The target is the virion morphogenesis protein.

Target sequence: MAANFDANIQRNREQNMDIDEFKNYLKALPEKILSTAPAIVSETAVEYYKERFAVKGFDGSPWIPGRPKKSGSLLVQSGNLMNSIRPAYVGPDKVVISAGNAQVPYAQVHNEGFEGDVAIQSYVRSTKGKANKKKADAGDAPGTVKAHTRHMNIPKRQFMGYSRDMADRIKKRLDEAIDGIL

Starting minibinder: MSEESNPANRRQISAEEIEAFFAKLKDRWKELRRELDKESSVKEFFIELAILREMFSAAAEAIE

In silico complex, binder last:
């Protein structure tokens, strides 16, 4: 009969051990914890940051309420940003969480807020089905819109960053995991 | 007489002694955590884990 060995699964708390075997078990425990802890940090951070969208606040500071009647796509925009939150790096020395992607390029702007002018590059409007030649600028091809400035005002709605609450949750979950491994 | 390699001569540690050992380690680790929490940050989690590694290694080395 082949040895069916599950020695690494768990300690039997009712059994005596050879002292050399116990020493080896003790030496292996930190590595088990270290192989598990970065995942706990990463998963807890992602969970915590996504929860900000339901709580609508960060670290005790509530977000500014939205405009109910002008937020027809609010859930889609919030869902895309929230779902873009993911682990970017998970290793034994650090965890990095990122937000944003090609579909949500404005994550930092929402997290930090922005008020100011933004340069808009020159572009050509679609002329299919439209006759805007009389409004076209002189010297440009018909349907060309010159470079210009647009004023933006995006309120701060922090969902990522340092948080004492998140740190406490991570520490609590690490403590619980270590206690269960011991 | 040379070294004994007979498994029957190996020292045992009882289940009760093992549980007492882990109870002491858990208490000490919680105390270290409280000291480190004074300047808590995300970086500190990985420092605490490195300290945990050293604590368990030292405890294993202390067993005769």
């Amino acid at each position: 009969m082949a040895a069916n060995f599950d020695a690494n699964i768990q300690r039997n708390r009712e059994q005596n051990m050879d002292i050399d075997e116990f020493k080896n078990y003790l030496k292996a425990l930190p590595e088990k914890i270290l192989s598990t802890a970065p995942a706990i940090v990463s998963e807890t951070a992602v969970e915590y940051y996504k929860e900000r969208f339901a709580v609508k606040g960060f670290d005790g500071s509530p977000w500014i309420p939205g405009r109910p009647k002008k937020s027809g796509s609010l859930l889609v925009q919030s869902g895309n940003l929230m779902n873009s939150i993911r682990p970017a790096y998970v290793g034994p020395d650090k965890v990095v969480i990122s937000a944003g992607n090609a579909q949500v390029p404005y994550a930092q702007v929402h997290n930090e807020g922005f008020e100011g002018d933004v340069a808009i590059q020159s572009y050509v409007r679609s002329t299919k089905g439209k006759a805007n030649k009389k409004k076209a600028d002189a010297g440009d091809a018909p349907g060309t819109v010159k470079a210009h400035t647009r004023h933006m005002n995006i309120p701060k709605r922090q969902f990522m960053g340092y948080s004492r609450d998140m740190a406490d949750r991570i520490k609590k979950r690490l403590d619980e995991a270590i206690d269960g491994i011991l | 007489m040379s070294e004994e390699s007979n498994p029957a001569n190996r020292r045992q540690i009882s289940a009760e002694e093992i549980e007492a050992f882990f109870a002491k380690l858990k208490d000490r680790w919680k105390e270290l955590r409280r000291e480190l929490d004074k300047e808590s940050s995300v970086k500190e989690f990985f420092i605490e884990l490195a300290i945990l590694r050293e604590m368990f290694s030292a405890a294993a080395e202390a067993i005769e």

However plausible they look, all the structures and binding effects here are computed, not measured.

The first mutant carries I13P, and its predicted binding is far weaker than the starting design's. Binder I13 sits in a loop, where it forms a backbone-to-backbone hydrogen bond with target M17 and rests against target M17 and F22. With proline, the binder cannot be placed reliably. Proline lacks a backbone NH and restricts the chain's shape, so it probably disturbs both the pairing and the side-chain fit.

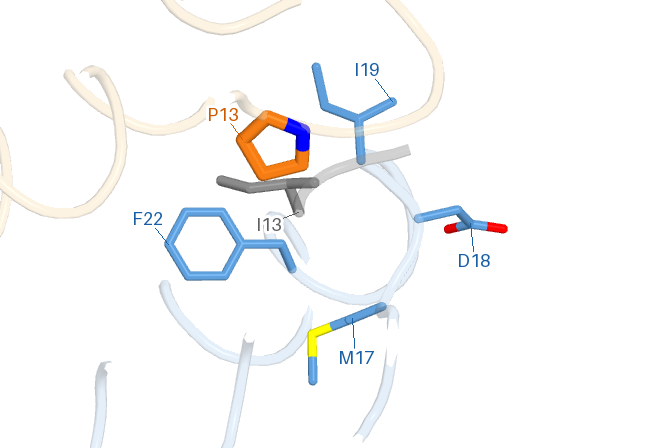
I13P beside target M17, D18, I19 and F22, with the old side chain in gray, the new one in orange and target residues in blue. The close-ups each come from a single predicted structure, whose polar contacts are dashed; the text goes by what most predictions agree on, which may be fewer bonds.

With D37Y, in the second helix, predicted binding is essentially unchanged. The aspartate forms a salt bridge with target K171, while the tyrosine leans against that lysine. One interaction seems to compensate for the other, and D37 stays.

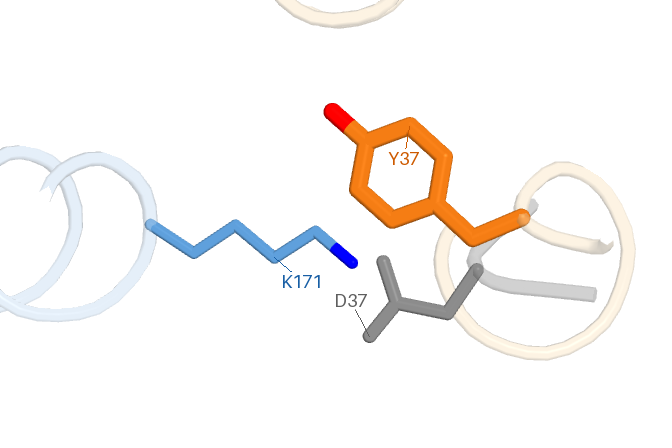
D37Y next to target K171.

Back in the loop, I13W underperforms the start by a wide margin in silico. Where isoleucine fits against target M17 and F22, tryptophan yields no dependable binding mode. It keeps the backbone NH, so the two mutants at this position together suggest that side-chain size and shape matter too.

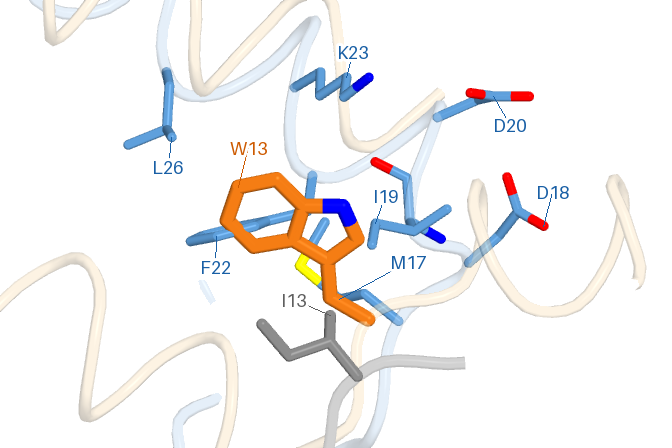
I13W laid onto the earlier design's pose, near target M17, I19, F22 and L26.

W29I makes predicted binding weaker. Binder W29, on the second helix, lies against target I178, and the isoleucine mutant has no trustworthy placement. Being hydrophobic is apparently not enough here, and the reach and broad face of the indole may be needed.

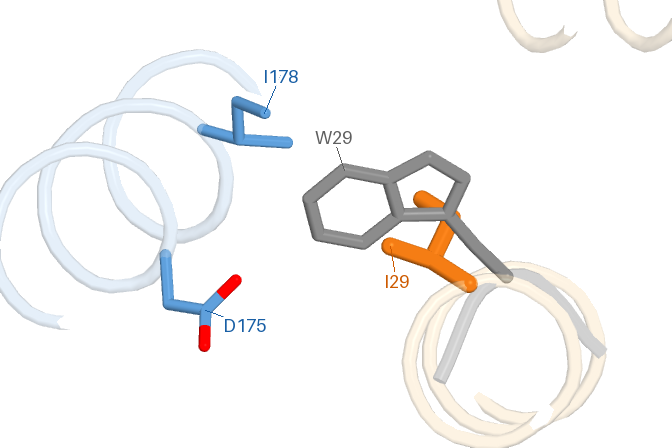
W29I with target D175 and I178.

For S14F, predicted binding is much weaker. This loop serine only grazes target N16, yet with phenylalanine the modelled complex becomes uncertain. So slight a contact does not explain the drop, though the loop may have trouble accommodating a rigid aromatic ring.

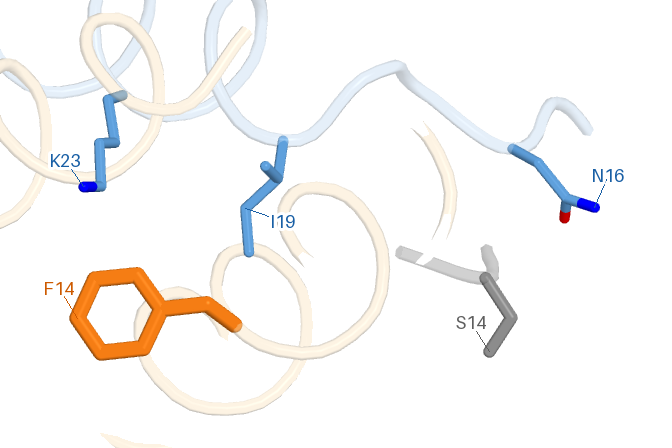
S14F laid onto the earlier design's pose, with target N16, I19 and K23.

S57N, on the third helix, outperforms the starting design in silico. The serine has no consistent contact with the target, and the asparagine just reaches target K27. A longer polar side chain is a reasonable neighbor for lysine, but that marginal contact hardly accounts for the gain. This mutant becomes the best design so far.

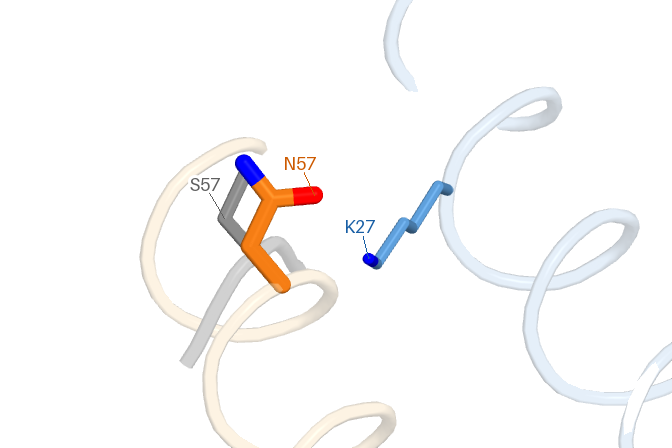
S57N beside target K27.

Adding S14K to that design leaves predicted binding about the same, so it is not kept. Like serine, lysine only brushes target N16, and elsewhere binder F45 loses contact with target K171. Position 14 can evidently take a long, flexible, charged residue, which suggests that size alone is not the problem with phenylalanine.

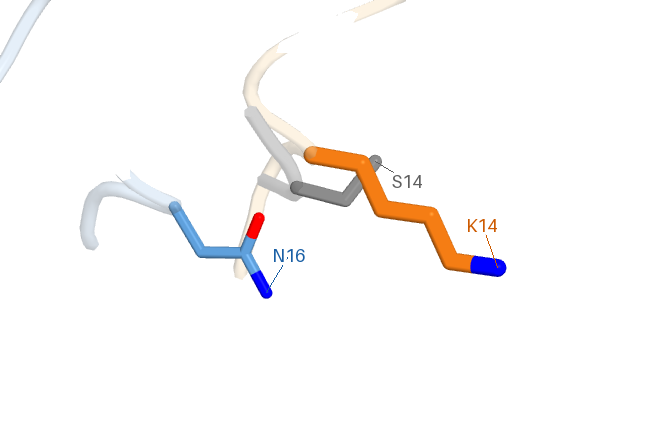
S14K beside target N16.

I18M, early in the second helix, gives stronger predicted binding than S57N alone. Both isoleucine and methionine nestle against target R13, M17 and F22, so the unbranched, flexible chain may simply fit the same site better. Farther away, binder F45 gains target D175, and binder F46 trades target P92 for A37. I18M is carried forward with S57N.

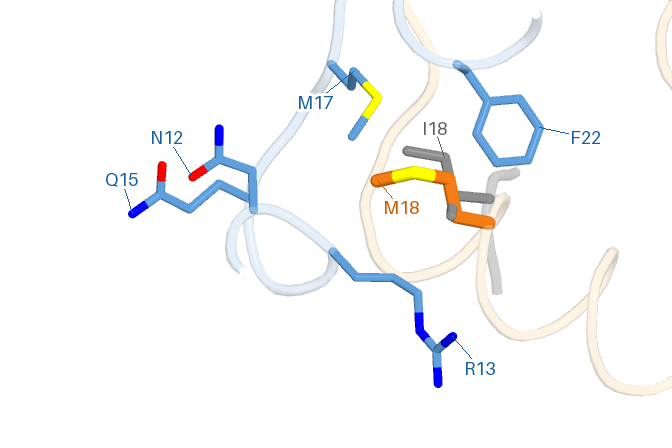
I18M among target N12, R13, Q15, M17 and F22.

On this background, W29K heavily underperforms in silico. The lysine keeps tryptophan's contact with target I178 and adds salt bridges to target D175 and D179, which looks attractive on paper. However, exposed salt bridges compete with water and often contribute little. As with W29I, the likely cost is the loss of a large aromatic surface against the target helix.

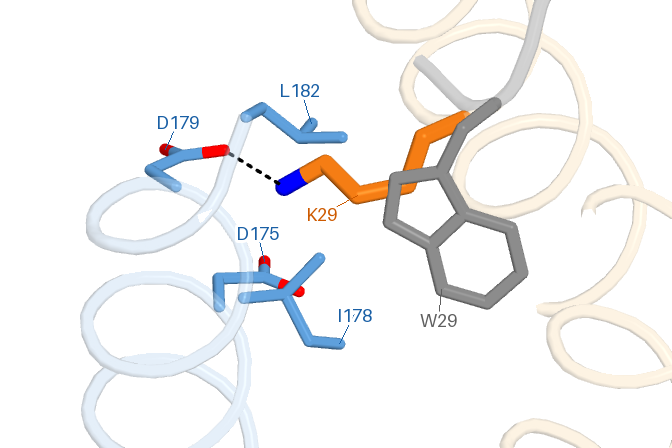
W29K with target D175, I178, D179 and L182.

S40D, at the start of the third helix, performs on a par with the best design so far in silico. The serine has a backbone hydrogen bond with target K171, whereas the aspartate scarcely meets that lysine and forms no salt bridge. Gains elsewhere, including binder R10 pairing with target D18, may offset the loss. S40 is retained.

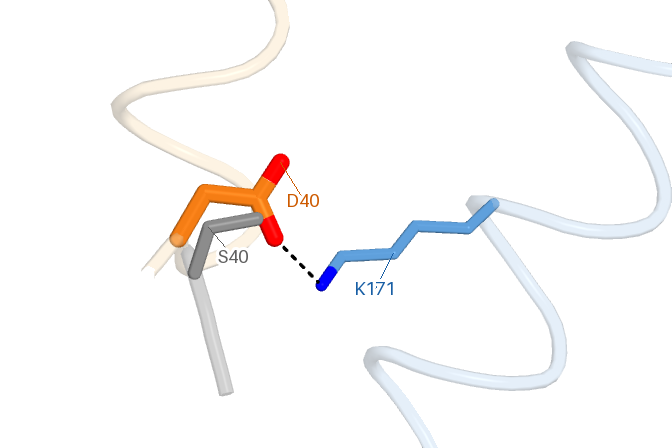
S40D near target K171.

Predicted binding is far weaker with R53D. Binder R53, on the third helix, lies across target P30 and L34 and forms a salt bridge with target E31. Aspartate still touches the first two but loses the bridge. The reversal also puts a negative charge near that glutamate, which plausibly adds repulsion.

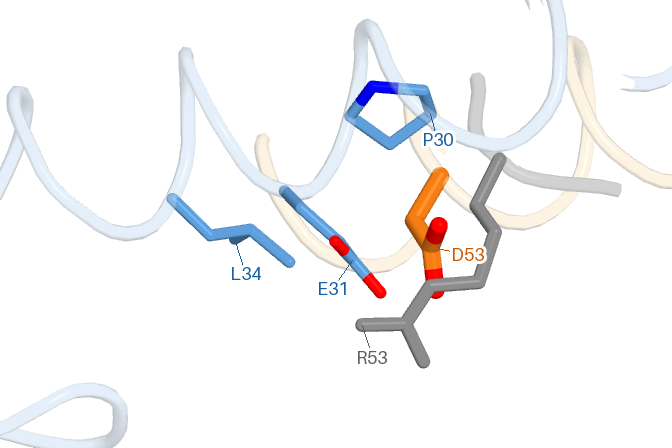
R53D facing target P30, E31 and L34.

E19W underperforms the best design so far in silico. The glutamate, on the second helix, pairs with target R13, and the tryptophan gives up that salt bridge to lie against target R11. Binder F22 also loses contact with target R13, F22 and Y25, while gaining L182. An acid seems better suited to this arginine-bearing stretch, and the bulky ring may unsettle nearby packing.

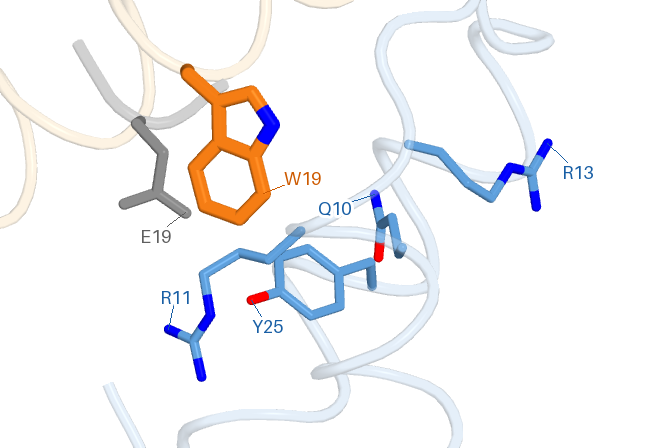
E19W with target Q10, R11, R13 and Y25.

With Q12I in the loop, predicted binding is stronger. Glutamine only skims target residues N16 through I19, while isoleucine settles against target N16 and M17. Beta-branched residues favor an extended backbone, so it may also support the neighboring hydrogen bonds to the target's main chain. Among other shifts, binder F22 gains target R11 and L182, and binder W29 gains target L174. The best design so far is now Q12I+I18M+S57N.

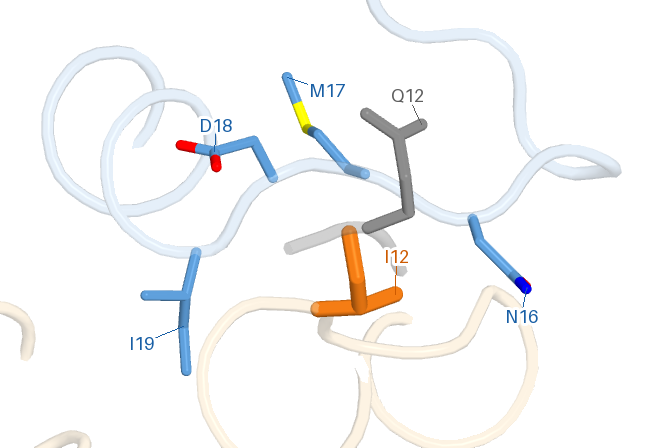
Q12I alongside target N16, M17, D18 and I19.

A60G greatly underperforms that triple mutant in silico. Late in the third helix, the alanine tucks against target K23, L26 and K27, whereas glycine makes only glancing contact with K23 and L26. Removing the methyl group probably leaves a gap, and glycine's flexibility may loosen the helix as well.

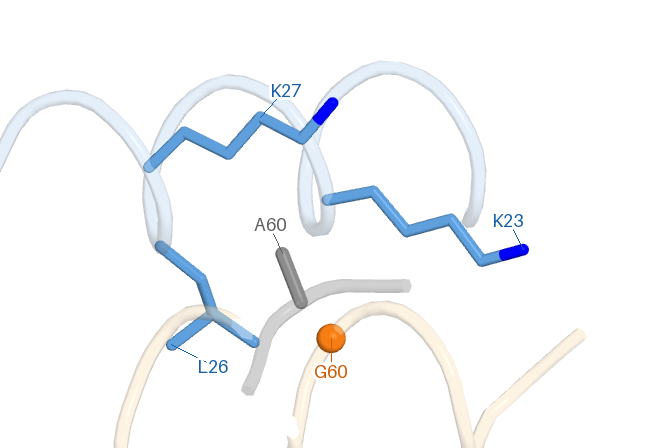
A60G against target K23, L26 and K27.

M18R leads to much weaker predicted binding. Arginine still touches target M17 and F22 and adds a hydrogen bond to the backbone of target Q15. But methionine's contact with target N16 is gone, binder A15 loses its interactions with target Q15 and N16, and binder E19 loses its salt bridge to target R11. A site that accepts isoleucine and favors methionine is probably too nonpolar for a charged group.

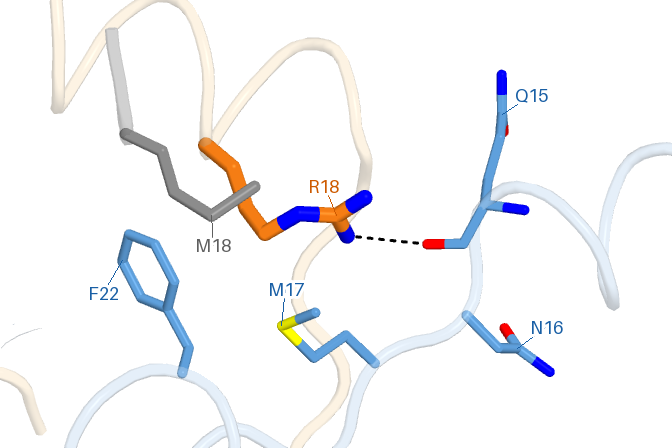
M18R among target Q15, N16, M17 and F22.

F46Y, on the third helix, makes predicted binding far weaker. Phenylalanine sits against target V41, D93, K94 and V95, and tyrosine keeps D93 and K94 but loses both valines. The added hydroxyl likely keeps the ring out of the hydrophobic part of this site, where it would need room and a hydrogen-bond partner.

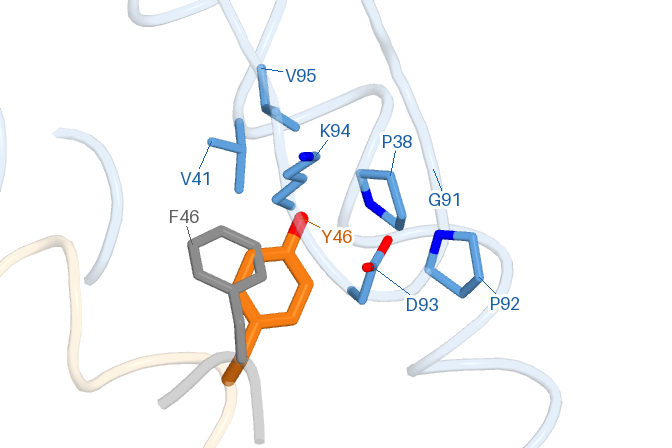
F46Y with target P38, V41 and the stretch from G91 to V95.

W29K, now made with Q12I present, again underperforms badly in silico. Here the tryptophan contacts target L174 and I178 and hydrogen-bonds to target D175. Lysine bridges to target D175 and D179 and touches I178 and L182, but loses L174. Seeing the same result on both backgrounds strengthens the inference that charge pairs cannot replace the indole.

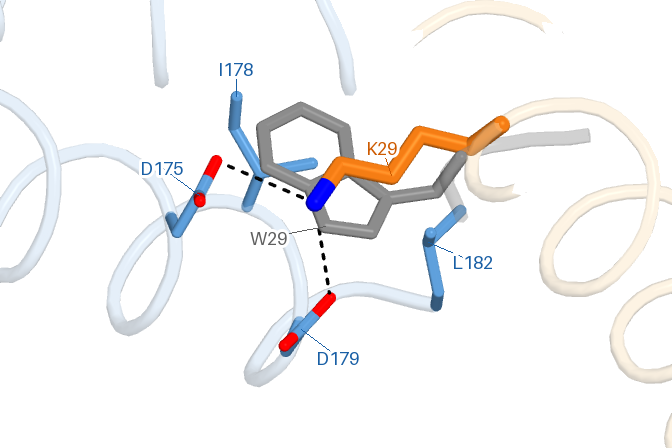
W29K with the old binder laid onto the new pose, near target D175, I178, D179 and L182.

The best design overall is Q12I+I18M+S57N, with a confidently modelled interface and far stronger predicted binding than the start.

Final sequence: MSEESNPANRRIISAEEMEAFFAKLKDRWKELRRELDKESSVKEFFIELAILREMFNAAAEAIE

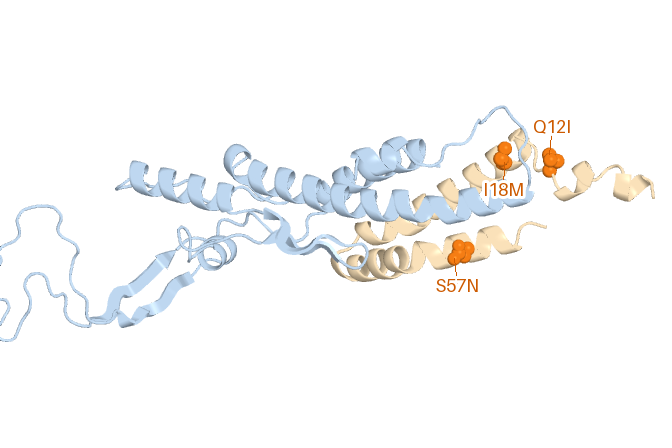
The whole final complex, with the target in pale blue, the binder in pale orange and the side chains changed by Q12I+I18M+S57N as orange spheres.

The predictions favor a binder that pairs its backbone with the target's N-terminal loop and covers the neighboring helices with well-fitted nonpolar side chains. Binder R11 and I13 supply the pairing, to target I19 and M17. Around it, the preferred binder residues are isoleucine at 12 and 13, serine or lysine at 14, and a flexible, uncharged methionine at 18.

On the binder's helices, the models favor a large aromatic at 29 for target L174 and I178, phenylalanine at 46 for target V41 and V95, and alanine at 60 for target K23, L26 and K27. Binder F22, L49, L52 and F56 also line the interface, though no mutant tests them. Charge matching appears useful at binder E19, facing target R11 and R13, and at binder R53, facing target E31. Asparagine is favored at 57 for unclear reasons, while 37 and 40 tolerate the mutations tried.

For predicted binding, the things to avoid are proline or tryptophan at 13, phenylalanine at 14, arginine at 18, a ring hydroxyl at 46 and glycine at 60. The same goes for breaking the charge pairs at 19 and 53, or exchanging W29 for a slimmer side chain, even one that adds salt bridges.